The target is a bacterial FAS1-like dehydratase domain-containing protein: MKSGKEVMSKSLNQTFQLPIGTLDDARKLIGTKTGPTRSDVPMDLSTAMALCGIIEDPNPNYWHAAVSEEIWGARIVPPAMLKGAFCTLPWYPPGVPRAQRTMGAAIVPLPANTLINVGTEETFHRPIRAGDWLTLTEILESVSDEKQTALGPGYFITTKIEWHDETGALVAEGRNILLRYRVEEEADA

The starting design is a 65-residue minibinder: YYLVPWFKEPFTIRTRRIRKDGKTRYLVIVTDAKTGKVLQVRILSASGKIRRVEDENGNVVFEAD

Modelled complex:
């Protein structure tokens, strides 16, 4: 996977439909869950090797089967697979259904029109094995008071995420920290 | 030898966006989940490519050109 398509995406005509509301509206949603969302594909080796090539991860566990098998008794994939495994494609043929993930931060009403990720934390309890099917759940954990940031006034949103395997075991858990802020166009230019 | 493999004990990956030499970078800090001891530090490019890896003692064990 290369990011060349993504370089163009910011110049494309994309519309973000983020709910508008008050901080009080946002805080009423604390505790709301989104998901569960199952990965569209298993954590397969072919995708994992492509990811390693893209991010230039030299870890021998991914590149040498004998290393992985000796240490883990299985082929394993990098932790970064969690981020890519739940992305939808930018385009589907007409009539092809797509799985939809509703991001926990995307449902939060705030007086701000832009959302960016500012930090993540993931705790892994076991390696992700090649062939794992994972299920993601996300819960809205907190919404900050208005803060002055380098991007202007905004609100920090923290969501808790859990990834489970097909047996229901917790493979990884973490938090996303996002900023909702307002991007204003030049008025009366 | 290659980079340190996955860690056998639970570990936490924290990723922060930083600015370095006028460029966007990602700082990745890997810690033992129980003790909080730093196990590895990585610097990533804006596109997510691994540029530098330091081990638990601060030694550079990988650096891209």
């Amino acid at each position: 996977m290369k990011s060349g398509k993504e370089v163009m995406s910011k110049s494309l005509n994309q519309t973000f439909q983020l709910p508008i509301g008050t901080l009080d509206d946002a805080r009423k949603l604390i505790g709301t869950k989104t998901g569960p969302t199952r990965s569209d594909v298993p954590m397969d080796l072919s995708t994992a090797m492509a990811l390693c090539g893209i991010i230039e991860d030299p870890n021998p566990n991914y590149w040498h089967a004998a290393v992985s098998e000796e240490i883990w008794g299985a082929r394993i994939v990098p932790p970064a697979m969690l981020k890519g495994a739940f992305c939808t494609l930018p385009w589907y043929p007409p009539g092809v259904p797509r799985a939809q993930r509703t991001m926990g931060a995307a449902i939060v009403p705030l007086p701000a029109n832009t959302l960016i990720n500012v930090g993540t934390e993931e705790t892994f309890h076991r390696p992700i094995r090649a062939g794992d099917w994972l299920t993601l759940t996300e819960i809205l954990e907190s919404v900050s008071d208005e803060k002055q940031t380098a991007l202007g006034p905004g609100y920090f949103i923290t969501t808790k995420i859990e990834w489970h395997d097909e047996t229901g075991a917790l493979v990884a858990e973490g938090r996303n920290i996002l900023l909702r802020y307002r991007v204003e166009e030049e008025a009366d230019a | 030898y290659y980079l340190v493999p996955w860690f056998k004990e639970p570990f936490t990956i924290r990723t922060r966006r930083i600015r370095k030499d006028g460029k966007t970078r990602y700082l990745v800090i890997v810690t033992d989940a129980k003790t909080g001891k730093v196990l590895q530090v990585r610097i990533l490019s804006a596109s997510g490519k691994i540029r530098r890896v330091e081990d638990e003692n601060g030694n550079v064990v990988f650096e891209a050109d």

The site spans a target strand around T120 to F124, a largely hydrophobic patch including W72, I76, P79 and P127, and a stretch from I55 to Y62 containing the acidic E56 and D57. The binder lays its first strand alongside the target strand and reaches the rest mainly with loops.

All structures and outcomes here are computed, and none has been measured. Each design makes one change to the current lead and replaces it only if predicted affinity rises.

What happens with F to Y at position 7, in the binder's opening loop?

Prediction: Affinity rises, and this design becomes the current lead. Either ring only grazes target W72, so direct contacts do not explain the gain. Nearby, binder L3 and V4 come to rest against target D57.

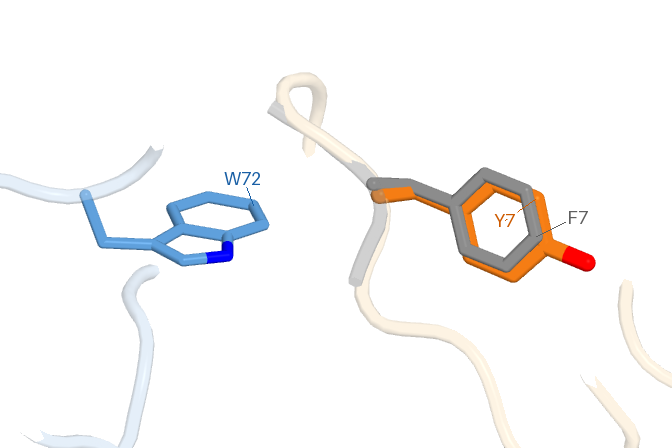
F to Y at position 7 beside target W72, with the old side chain gray, the new one orange and target residues blue. These views use one predicted model apiece and draw its polar contacts as dashes; the discussion ignores those that don't recur across predictions.

How does K to T at loop position 49 fare?

Prediction: Affinity holds level. Binder K49 forms a salt bridge with target E56, while threonine makes no lasting contact, so that charge pair appears dispensable.

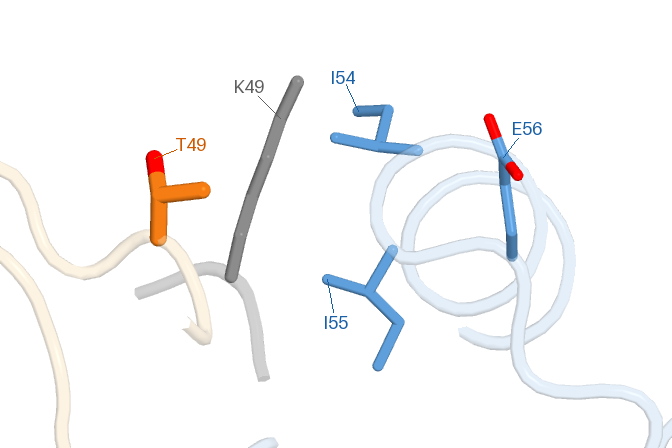
K to T at position 49, with target I54, I55 and E56.

What about Y to F at position 26, in the second strand?

Prediction: There is no real difference in affinity. Neither residue keeps in contact with the target, so the hydroxyl probably contributes little.

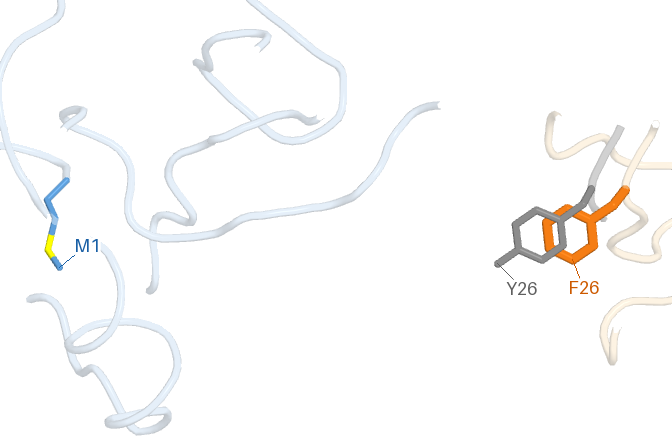
Y to F at position 26, with target M1.

What follows from I to M at position 13, in the first strand?

Prediction: Affinity falls. Both residues lie against target P79 and F124 and pair with the backbone of E122. Flexible methionine may fit less well than isoleucine, whose branching near the backbone suits a strand.

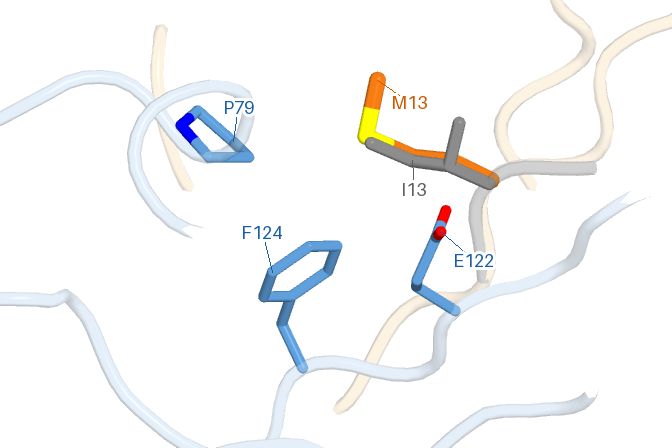
I to M at position 13, with target P79, E122 and F124.

How does W to I at position 6, in the opening loop, turn out?

Prediction: Affinity stays about the same. Tryptophan spreads across the hydrophobic patch and hydrogen-bonds to target Y62 and the V77 backbone. Isoleucine loses those bonds and some reach but still meets W72, I76 and P79, suggesting that nonpolar contact is what counts.

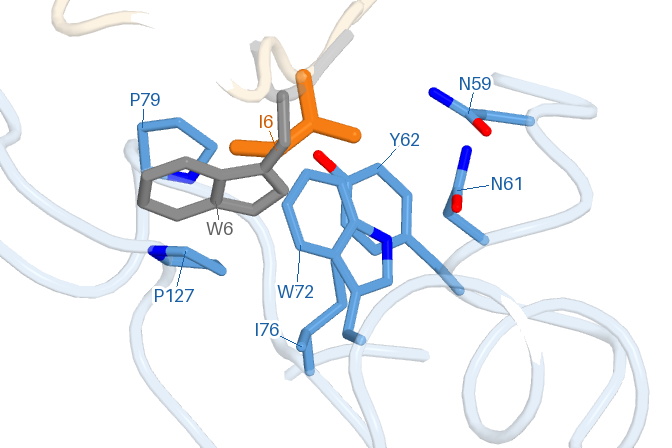
W to I at position 6, with target residues including W72, I76 and P79.

What does G to Y at loop position 48 do?

Prediction: It leaves affinity essentially unchanged. Like glycine, tyrosine only brushes target I55, so the added ring finds little to grip.

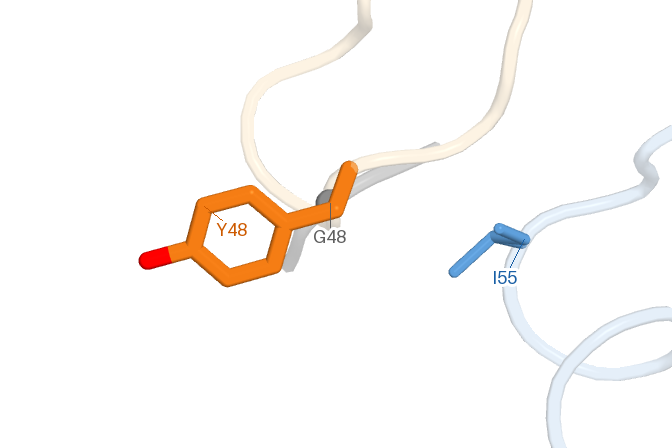
G to Y at position 48, with target I55.

And K to V at position 8, in the opening loop?

Prediction: Affinity drops. Lysine lies along target W72 and hydrogen-bonds to the backbone of I71. Short, nonpolar valine keeps neither contact, and the binder settles in a different position.

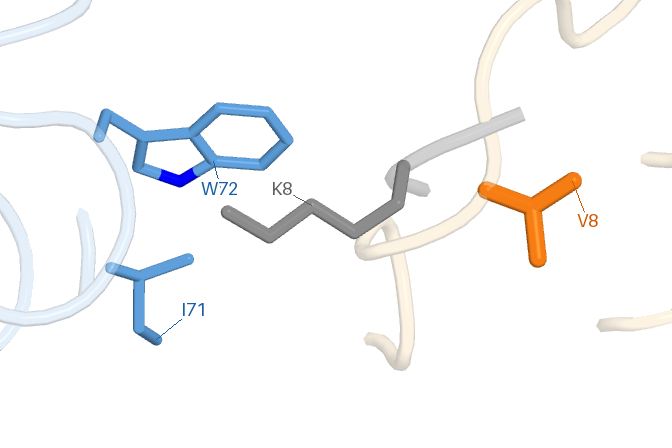
K to V at position 8, with target I71 and W72.

What comes of L to S at position 3, near the binder's N-terminus?

Prediction: Affinity rises, making this the current lead. Leucine touches target D57 and P58, while serine keeps only D57. The neighbours rearrange: binder Y1 meets target K83, Y2 meets I55 and A80, and V4 loses its hydrogen bonds. A small polar residue may sit more comfortably beside the acidic D57.

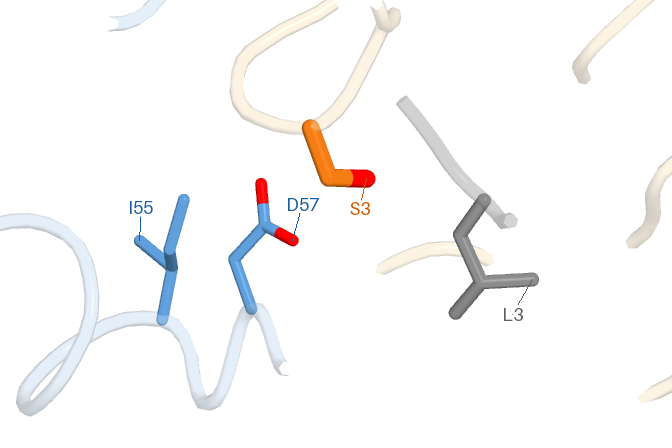
L to S at position 3, with target I55 and D57 and the old binder overlaid on the new pose.

What is the effect of I to V at loop position 50?

Prediction: A rise in affinity makes this design the current lead. Neither residue holds a contact with the target, so the effect is probably indirect. Binder S3 now hydrogen-bonds to target D57 through both side chain and backbone, and Y2 moves from I55 and A80 to P58.

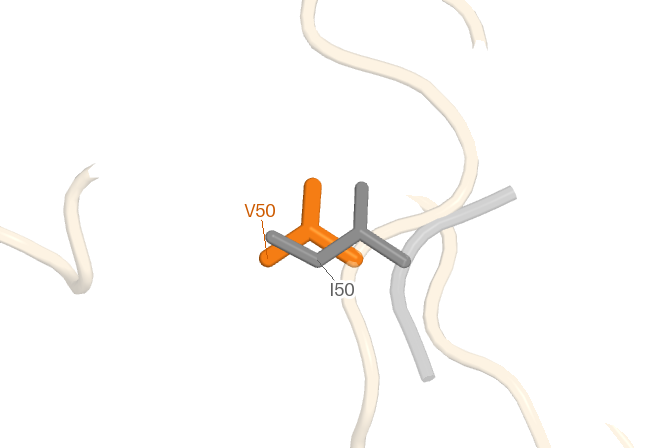
I to V at position 50, with no target residue near enough to draw.

How does K to W at position 8 fare?

Prediction: Affinity falls sharply. Tryptophan still touches target W72 but loses lysine's bond to the I71 backbone. The binder moves, and its S3 bonds to target D57 break. Together with the valine result, this suggests a need for a long, slender hydrogen-bond donor.

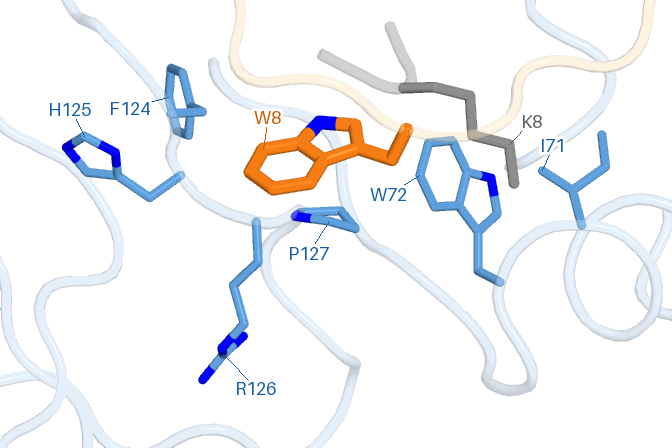
K to W at position 8, with target residues including I71, W72 and P127.

What happens with W to Q at position 6?

Prediction: Affinity falls. Glutamine keeps target W72, I76 and P127 but gives up contacts including P79, F124 and the bond to V77. Since isoleucine is tolerated without that bond, a polar amide on a nonpolar surface is the likelier cause.

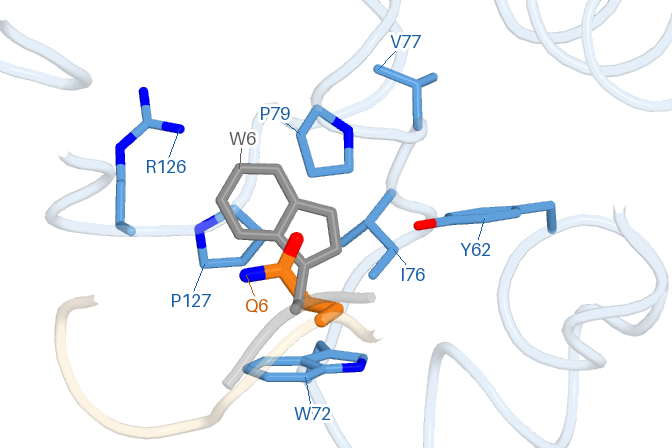
W to Q at position 6, with target residues including W72, I76 and P127.

What about Y to M at position 7?

Prediction: Affinity hardly moves. Methionine skims target W72 just as tyrosine does, so a ring does not seem essential here.

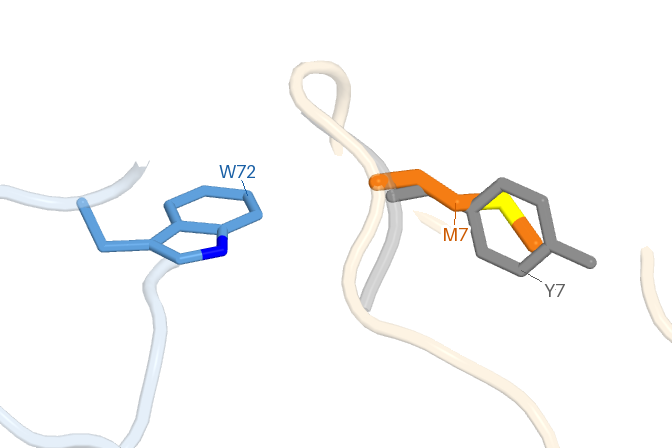
Y to M at position 7, with target W72.

What does I to F at position 13 do?

Prediction: It brings a steep fall in affinity. Phenylalanine keeps target E122 and F124 and adds P79, but farther along the strand binder R17 loses its backbone pairing with target V118. The bulky ring may disturb how the strands line up.

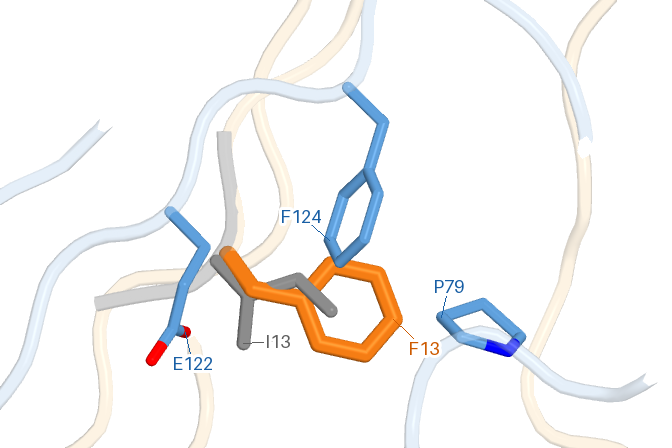
I to F at position 13, with target P79, E122 and F124.

How does F to Y at position 11, in the first strand, turn out?

Prediction: Affinity falls a long way. Both rings rest on target F124, and the backbone pairing with it persists, so the contacts do not explain the loss. Placing a hydroxyl in nonpolar surroundings may be costly.

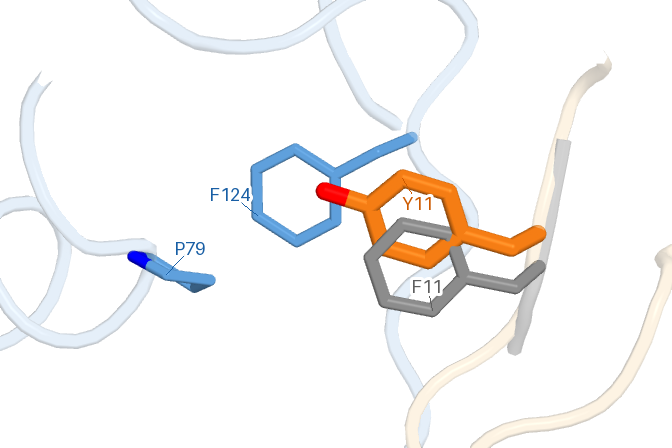
F to Y at position 11, with target P79 and F124.

And W to D at position 6?

Prediction: The fall in affinity is large. Aspartate abandons the hydrophobic patch and touches only target I71, while the binder shifts and its R17 lets go of target V118. A short, charged side chain appears to suit this surface even less than glutamine.

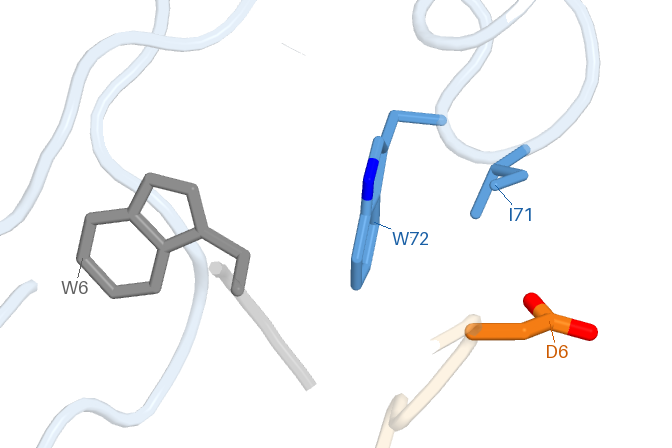
W to D at position 6, with target I71 and W72 and the old binder overlaid on the new pose.

What follows from F to L at position 11?

Prediction: Affinity drops steeply. Leucine preserves the backbone pairing with target F124 but loses the side-chain contact. Given the tyrosine result, the position seems to need an aromatic ring with no polar group.

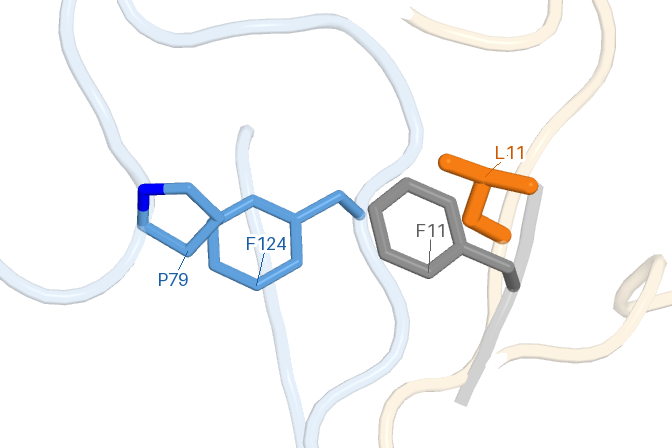
F to L at position 11, with target P79 and F124.

What is the effect of R to K at position 16, in the first strand?

Prediction: Affinity is much as before. Both side chains are positive and only lightly touch target V118 and G119, and losing arginine's faint contact with I177 seems not to matter.

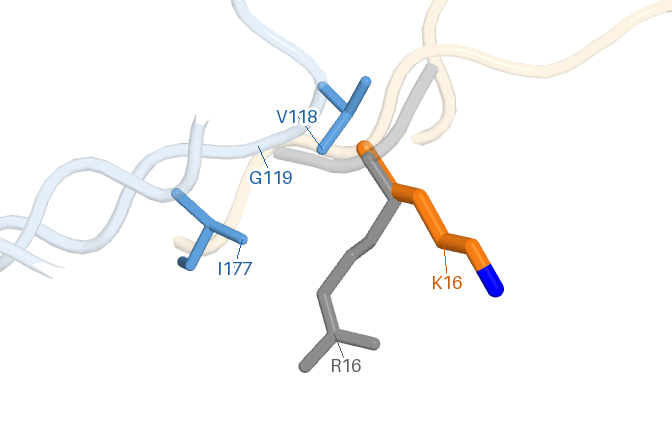
R to K at position 16, with target V118, G119 and I177.

How does I to L at position 13 fare?

Prediction: Affinity falls, although leucine keeps the same contacts with target E122 and F124. Like methionine and phenylalanine, it lacks isoleucine's branch next to the backbone, so shape probably matters as well as hydrophobicity.

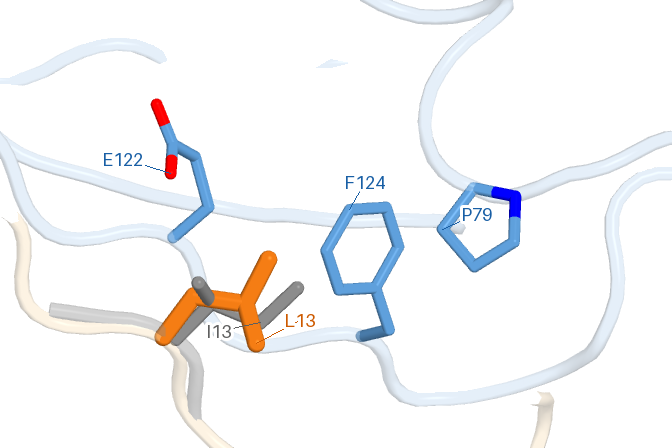
I to L at position 13, with target P79, E122 and F124.

The best design overall combines F to Y at position 7, L to S at position 3 and I to V at position 50. Its predicted affinity is far above that of the starting design, and its interface is modelled with confidence.

Its sequence is: YYSVPWYKEPFTIRTRRIRKDGKTRYLVIVTDAKTGKVLQVRILSASGKVRRVEDENGNVVFEAD

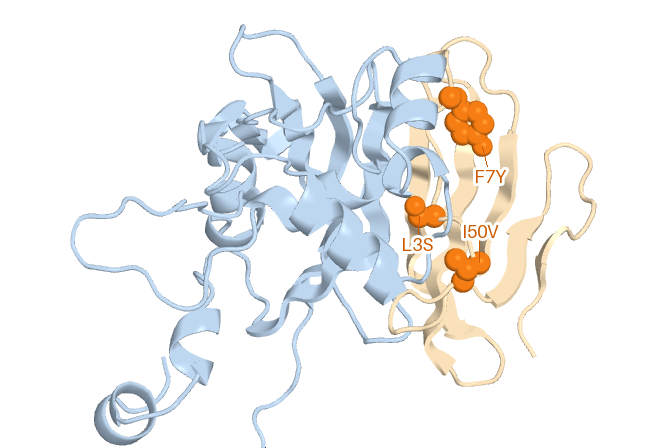
The final complex, with the target pale blue, the binder pale orange and side chains that differ from the start as orange spheres.

The predictions favor a binder strand that pairs with the target from V118 to F124, with phenylalanine at position 11 and isoleucine at 13 against target F124. Binder R14 also forms a salt bridge with target E121, though its worth is untested. In the opening loop, they favor a hydrophobic residue at 6, tryptophan or isoleucine, on the patch around target W72, I76 and P79, and lysine at 8 reaching the target's I71 backbone.

At the edges, the predictions prefer serine to leucine at 3, beside target D57, tyrosine to phenylalanine at 7, and valine to isoleucine at 50. Positions 16, 26, 48 and 49 tolerate the changes tried. They weigh against polar or charged residues at 6, valine or tryptophan at 8, and even close hydrophobic or aromatic substitutes at 11 and 13.